# Substitutions in a nanobody directed at an archaeal DUF424 protein

The starting design was a nanobody (VHH) modelled against a DUF424 family protein from a Candidatus Woesearchaeota archaeon, where it lay across a helix and the neighbouring strands and loops. All structures and binding outcomes described here were computed, and none was measured in an assay.

Target sequence: MNIKIHKTKFSTTVALCDSNLIGKILKDKNPEIKLSERFYKGEDLSEEKVIAILKGANSTNIVGEKSIRIALKAGVIDKENIRKIKGVPFAISIAL

Starting nanobody: EVQLVESGGGLVQAGGSLRLSCVASGITLSNHITAWYRQPPGNERDWVATIGINRINYADSVKGRFTVSRDNAKNTLYLQMNSLEPEDTATYYCWDAFKDIWGQGTLVTVSS

This is the structural model for those sequences.
């Protein structure tokens, strides 16, 4: 799976996506989700490093079954946060 | 060149305290996700704590005893370790998630 860190001076957004989903468009009415390489394609890191990164993020954007399982393990999302589009689970969280 | 340099390790008796520093050069830590890890002798590297811009999380084994902080003016990450136990004996490393780089580590030995 791919993790990409998007940072500004004041905020860090972490994108975590199953590698096989990158480049796909998940369309169900509106809104649609585009899994662009620009936003999602980053590094392939160990699960332990991924969890450490998630725990430091201001917001997270999580797509795919493997990525969602890891984000749940990290405690950065709850099951109530998980939505689906075309059978693919995703979650977006904002801390504080 | 990007570098992380840990310091402050040493020998301390159980119940004691130490403060570790991680000085960064070539990057600015203020908006990075950084972490402390430790590697006990003969074991794998274990996660200790993560600090982001305004988020801090700890491993259960150190919660309440360890505090991570960052001094942005000095570009330095700190780990305050209190109530040290012999099982805290390890080489402590800082890690920058953005660059995926490690420092060289600093050894902490806690004697009974």
């Amino acid at each position: 799976m791919n993790i990409k860190i998007h940072k500004t001076k004041f905020s860090t957004t972490v994108a975590l996506c199953d590698s096989n989903l990158i480049g796909k468009i998940l369309k169900d009415k509106n809104p649609e989700i585009k899994l662009s390489e620009r936003f999602y394609k980053g590094e392939d890191l160990s699960e332990e490093k991924v969890i450490a990164i998630l725990k430091g993020a201001n917001s997270t954007n999580i797509v795919g079954e493997k990525s969602i399982r890891i984000a749940l393990k990290a405690g950065v999302i709850d099951k109530e946060n998980i939505r689906k589009i075309k059978g693919v689970p995703f979650a977006i969280s904002i801390a504080l | 060149e990007v570098q992380l340099v840990e310091s402050g390790g040493g020998l301390v008796q159980a119940g004691g305290s130490l403060r570790l520093s991680c000085v960064a050069s070539g990057i600015t830590l203020s908006n990075h996700i950084t972490a402390w890890y430790r590697q006990p002798p003969g074991n794998e590297r274990d996660w200790v704590a993560t600090i982001g811009i305004n988020r801090i999380n700890y491993a259960d084994s150190v919660k309440g005893r360890f505090t991570v902080s960052r001094d942005n003016a000095k570009n330095t990450l700190y780990l305050q370790m209190n109530s040290l136990e012999p099982e805290d004996t390890a080489t402590y490393y800082c890690w920058d998630a953005f660059k995926d780089i490690w420092g060289q580590g600093t050894l902490v030995t806690v004697s009974s």

Residues are numbered sequentially along each chain, without an antibody numbering scheme. Along the helix, the binder's framework residues Y37, W47 and W102 met target E48, K55 and K49, respectively. Binder I33, W95 and A97 gathered around target I53, and binder D100 formed a salt bridge with target K49. Beside the helix, the binder's three CDR loops reached the stretch from target I5 to S11.

## I53P

Proline at binder position 53, in CDR2, was predicted to diminish binding. The isoleucine had rested against target F10 and S11, whereas proline touched S11 and T12. Losing the hydrophobic contact with the aromatic ring may explain the decline, and the starting design remained the baseline.

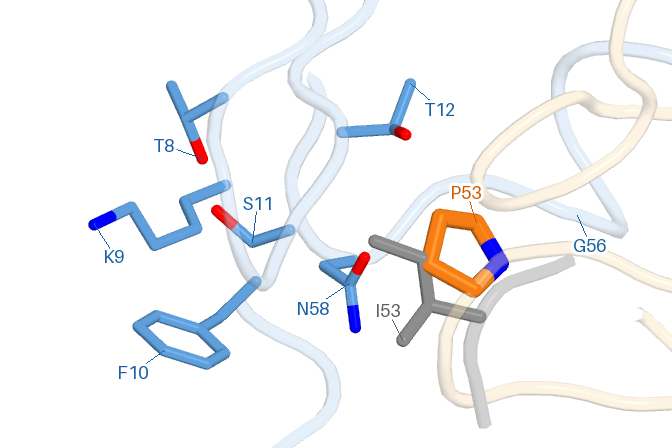
Binder I53P near target F10, S11 and T12, with the old side chain in gray, the new one in orange and target residues in blue. These views use one predicted model apiece and draw its polar contacts as dashes; the text goes by what most predictions agree on, which may be fewer bonds.

## N54L/F98I

The N54L/F98I variant was predicted to bind far more weakly. In the baseline, N54 of CDR2 hydrogen-bonded to target N58, and F98 of CDR3 lay against target I5 and K7. Leucine has no polar side-chain group and isoleucine no flat ring, but the variant could not be placed reliably, and either change may have been responsible.

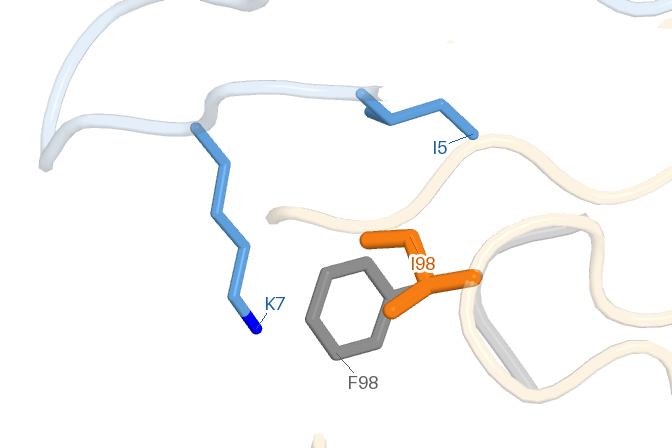
Binder F98I beside target I5 and K7.

## I53P/R55G

Combining I53P with R55G in CDR2 was predicted to diminish binding sharply, and no dependable complex emerged. Glycine removed the long side chain of a residue that had touched target G56 and A95. Since proline alone had been less damaging, the glycine or the pairing probably added to the loss, perhaps by altering the loop's shape.

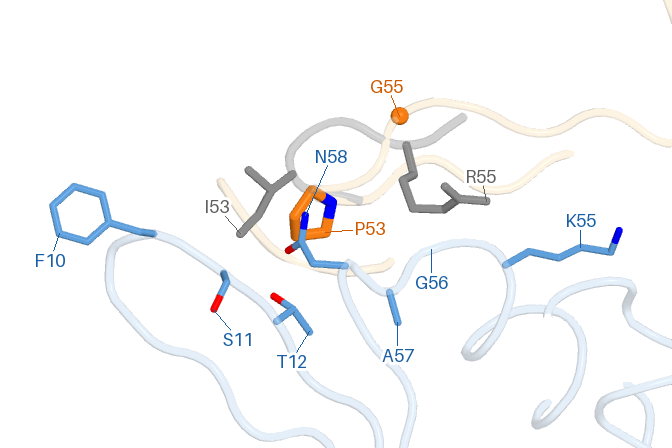
Binder I53P/R55G near target F10, S11, G56 and N58.

## N31Q/W95Q

Much weaker binding was predicted for N31Q/W95Q, whose position on the target was uncertain. N31 in CDR1 had hydrogen-bonded to the backbone of target T8, while W95 in CDR3 had covered target K49 and I53. The variant lengthened one side chain and removed a broad nonpolar surface from the other, and these effects could not be separated.

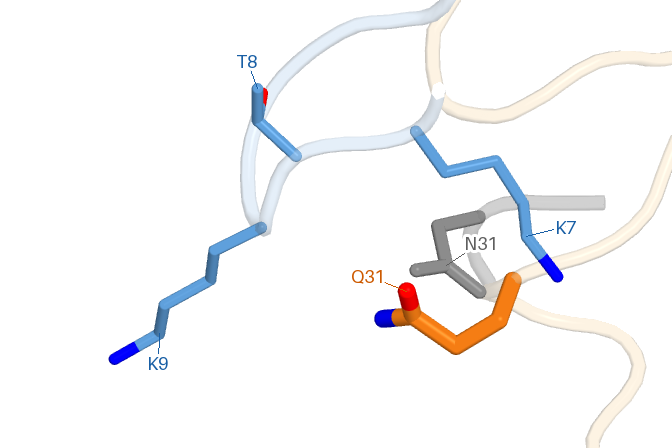
Binder N31Q beside target K7, T8 and K9.

## I33L/T50L

With I33L/T50L, predicted binding fell steeply and the model settled on no credible arrangement. I33 in CDR1 had sat against target I53 and G56, and T50 in CDR2 had hydrogen-bonded to the backbone of target A52. Leucine branches differently from both and lacks threonine's hydroxyl, which may have spoiled a close fit to the helix.

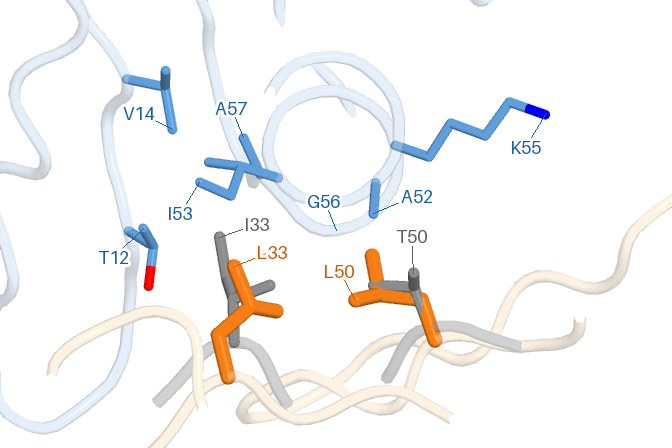
Binder I33L/T50L near target A52, I53, K55 and G56.

## R55F

On its own, R55F was predicted to diminish binding greatly. The CDR2 arginine had lain against target G56 and A95, where a rigid aromatic ring may fit less readily than a flexible chain. Without a reliable structure for the variant, this explanation remained tentative.

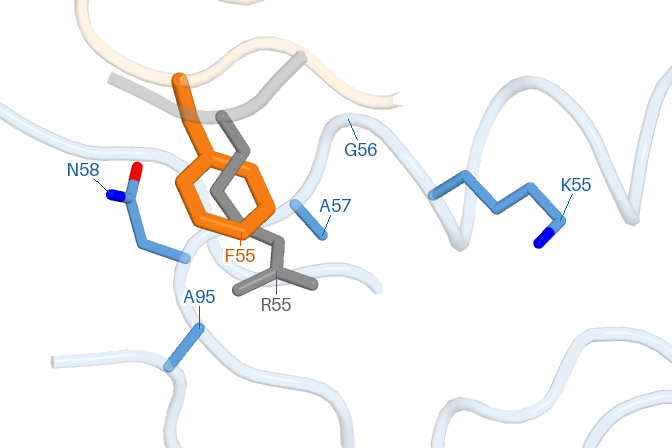
Binder R55F near target G56, N58 and A95.

## G52H/F98L

The G52H/F98L variant was also predicted to bind far more weakly, with no clear binding mode. G52 in CDR2 had only grazed target G56, and histidine may have crowded that space or strained the backbone. Leucine at the same time removed the aromatic ring beside target I5 and K7, so the cause was unresolved.

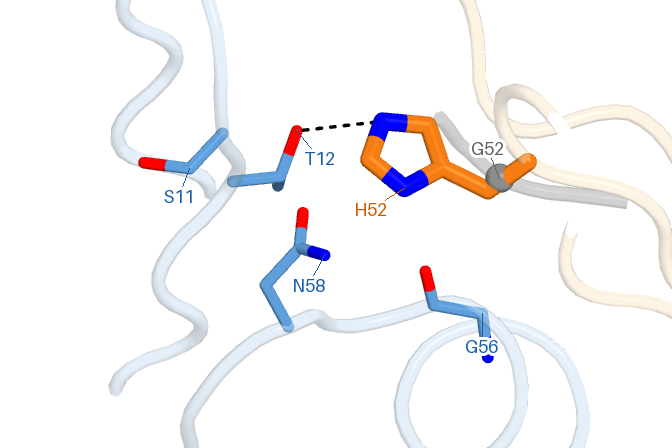
Binder G52H near target S11, T12, G56 and N58.

## N54R/R55V

The paired CDR2 substitutions N54R/R55V were predicted to boost binding. Binder position 54 exchanged its hydrogen bond to target N58 for one to the backbone of target F10, plausibly through arginine's longer reach. V55 kept the contact with target G56 and touched N58 in place of A95, while the backbone of binder I53 gained a hydrogen bond to target N58.

A compact valine may have let the loop settle more favorably, although neither substitution was tested alone. This variant became the baseline.

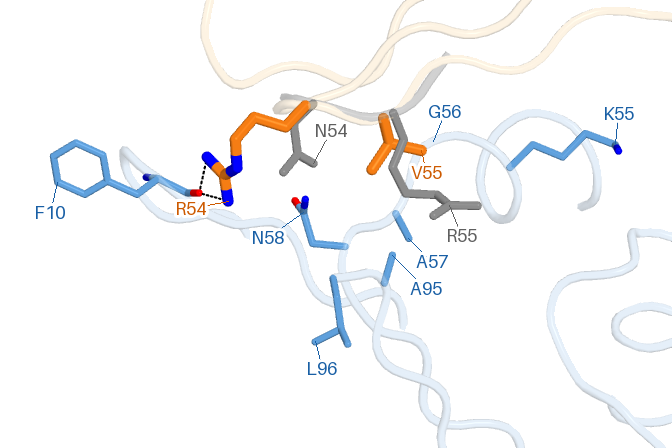
Binder N54R/R55V near target F10, G56, N58 and A95.

## N31Y/I33H

Against the new baseline, N31Y/I33H was predicted to diminish binding severely, leaving the complex poorly defined. In CDR1, tyrosine replaced the small amide that bonded to the backbone of target T8, and histidine replaced an aliphatic group lying against target T12, I53 and G56. Added bulk, or polarity at a largely nonpolar contact, could account for the loss.

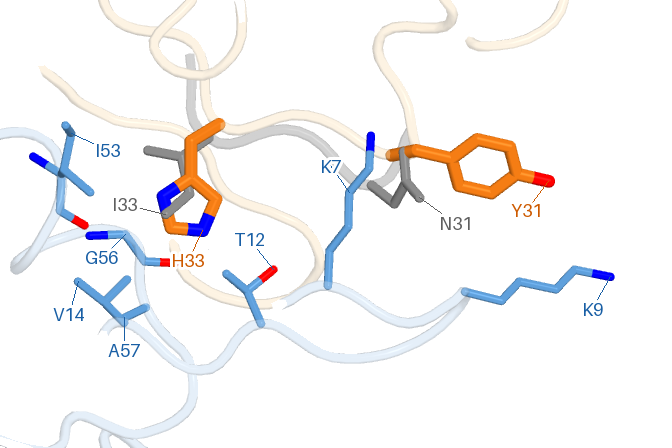
Binder N31Y/I33H near target K7, T12, I53 and G56.

## I53P/F98E

The I53P/F98E variant was predicted to bind more weakly. E98 formed a salt bridge with target K7, but P53 touched only target T12, giving up the contacts with F10 and S11 and the backbone bond to N58. Binder N31 and W47 also lost hydrogen bonds, and H32 no longer touched target K7. The new charge pair apparently did not offset these losses.

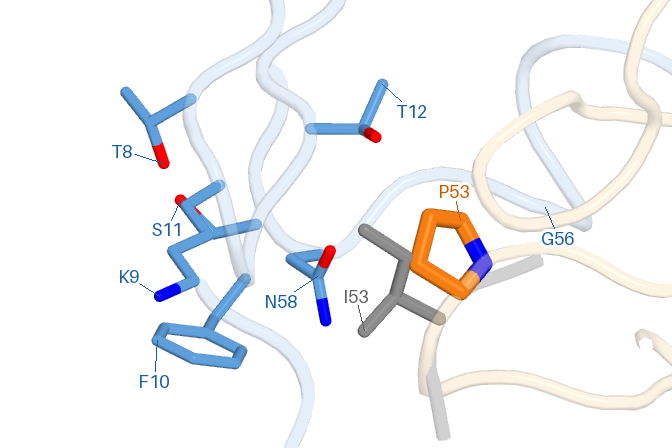
Binder I53P near target F10, S11, T12 and N58.

## I33P/D100G

A large drop in predicted binding followed I33P/D100G, and the nanobody could not be positioned with confidence. Glycine removed the CDR3 carboxylate that paired with target K49, while proline may have distorted CDR1 where it met target I53 and G56. Their individual costs were unknown.

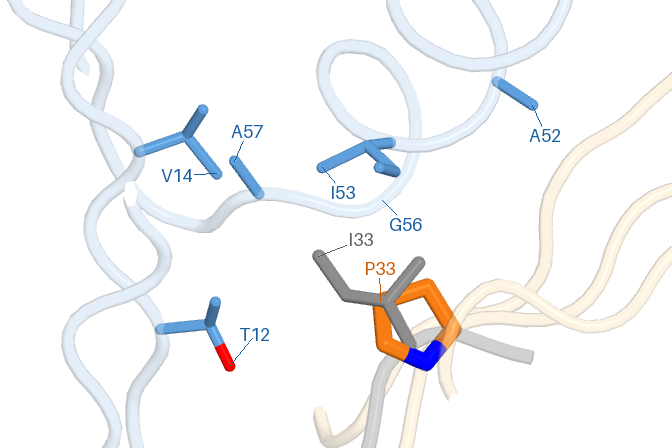
Binder I33P near target T12, I53 and G56.

## F98H

With F98H, the nanobody was predicted to bind more tightly. In the baseline, this CDR3 phenylalanine touched only target K7, whereas histidine reached both I5 and K7. Binder N31 also gained a hydrogen bond to that lysine. A smaller, polar ring may suit the charged surroundings while still offering a flat face for packing. F98H joined N54R/R55V in the baseline.

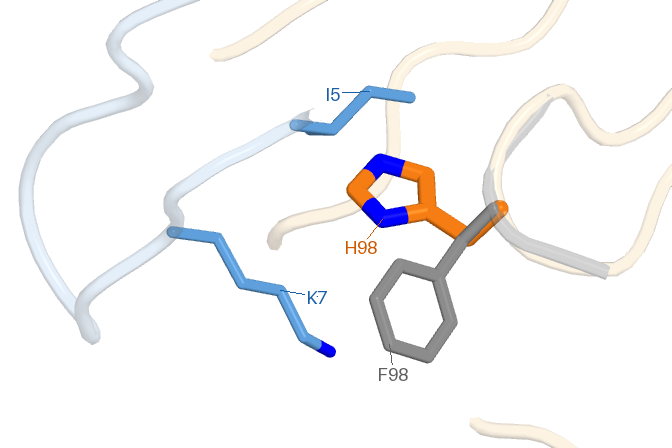
Binder F98H beside target I5 and K7.

## N31F/G52T

Introducing N31F/G52T was predicted to diminish binding drastically, and yielded no trustworthy placement. Phenylalanine could not reproduce the hydrogen bonds from binder N31 to target K7 and T8, and threonine added a branched side chain close to target G56. Either could have disturbed the interface.

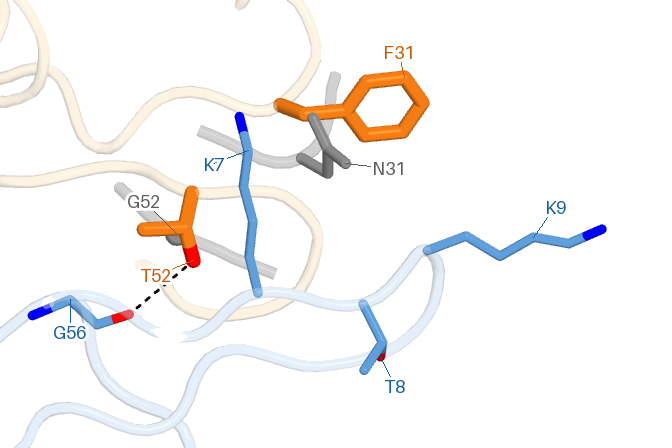
Binder N31F/G52T near target K7, T8, K9 and G56.

## I53F

The I53F variant was predicted to bind more weakly. Phenylalanine retained the contact with target F10 and the backbone bond to N58 but lost S11. The hydrogen bonds from binder N31 and R54 to the backbone of target T8 and F10 also disappeared, suggesting that the larger ring unsettled the fit along this loop.

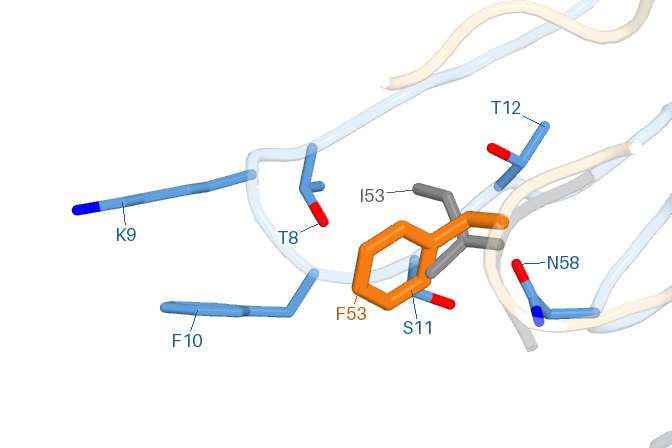
Binder I53F near target T8, F10, S11 and N58.

## I53L

Predicted binding was essentially unchanged by I53L. Leucine preserved the contacts with target F10 and S11 and the backbone bond to N58, so an aliphatic side chain of this size appeared sufficient. The baseline kept its isoleucine.

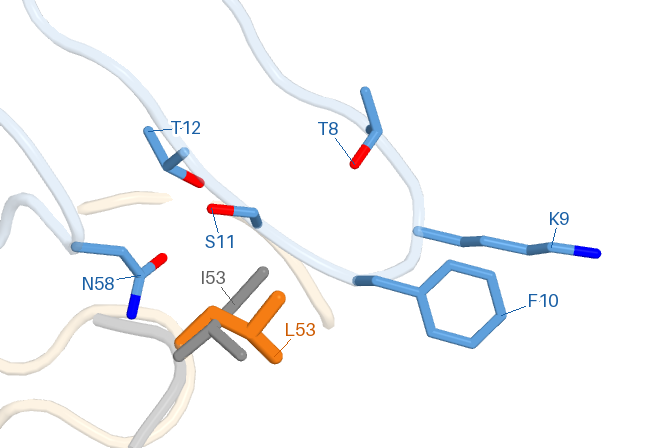
Binder I53L near target F10, S11 and N58.

## A97N

The CDR3 substitution A97N was predicted to diminish binding greatly. Asparagine kept alanine's contact with target I53 and added I5, and binder Y37 and D100 gained contacts on the helix. However, binder N31 lost its hydrogen bonds to target K7 and T8, and H32 lost its packing against K7. A larger, polar group between hydrophobic residues may have shifted the nanobody at the expense of CDR1.

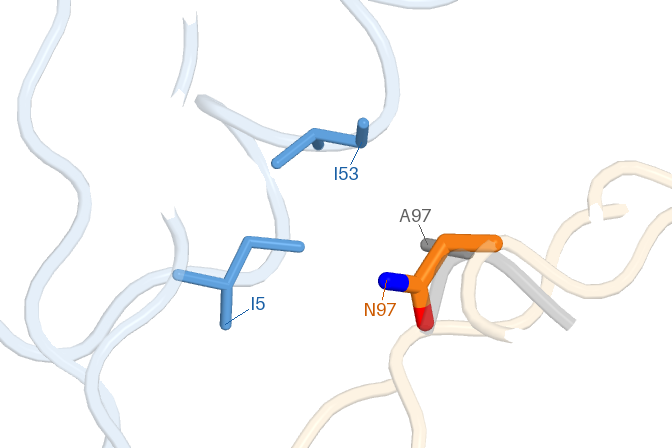
Binder A97N beside target I5 and I53.

## N57W

The nanobody carrying N57W was predicted to bind more weakly, so the baseline stood. Like asparagine, tryptophan at this CDR2 position lay against target K55 and hydrogen-bonded to its backbone. Its bulk may have displaced its neighbours, since binder W47 lost contact with target A52, and binder V55 with target N58.

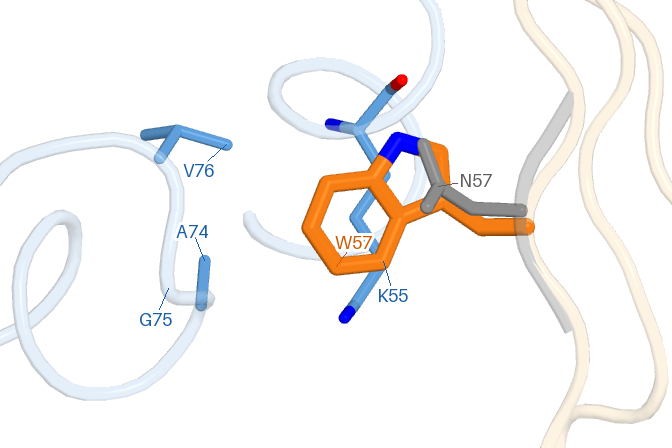
Binder N57W near target K55, A74, G75 and V76.

## N54R/R55V/F98H and the preferences of the target

The best design carried N54R/R55V/F98H. It was predicted to bind far more tightly than the starting nanobody, and its interface was modelled with confidence.

Final nanobody: EVQLVESGGGLVQAGGSLRLSCVASGITLSNHITAWYRQPPGNERDWVATIGIRVINYADSVKGRFTVSRDNAKNTLYLQMNSLEPEDTATYYCWDAHKDIWGQGTLVTVSS

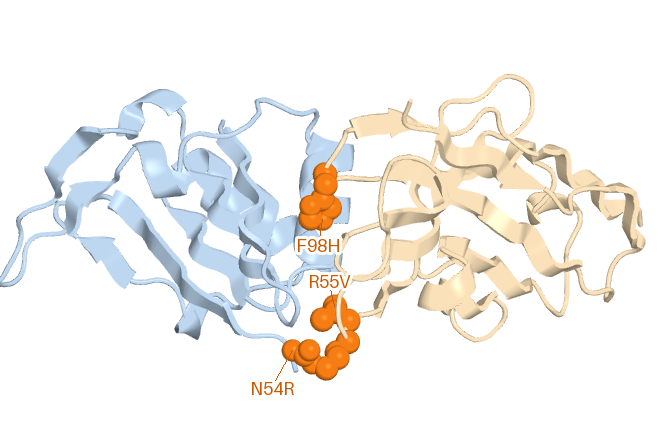
The whole final complex, with the target in pale blue, the binder in pale orange and the N54R/R55V/F98H side chains as orange spheres.

Along the target helix, the predictions favored a nonpolar surface formed by binder I33, W95 and a small A97, bordered by hydrogen bonds from T50 and N57 and the salt bridge from D100. Framework Y37, W47 and W102 added aromatic packing but were never varied. At the target loops, the preferred binder had isoleucine or leucine at 53, followed by the long hydrogen-bond donor R54 paired with compact V55. Around target K7, it offered the polar side chains of N31, H32 and H98.

The predictions argued against proline at binder position 53, bulky aromatics at 53, 55 and 57, and asparagine at 97. They also supported keeping N31, I33, T50, G52, W95 and D100, though less directly, because these were changed only in pairs. New contacts were not enough to boost predicted binding when the hydrogen bonds to the target's K7 to F10 segment were disrupted.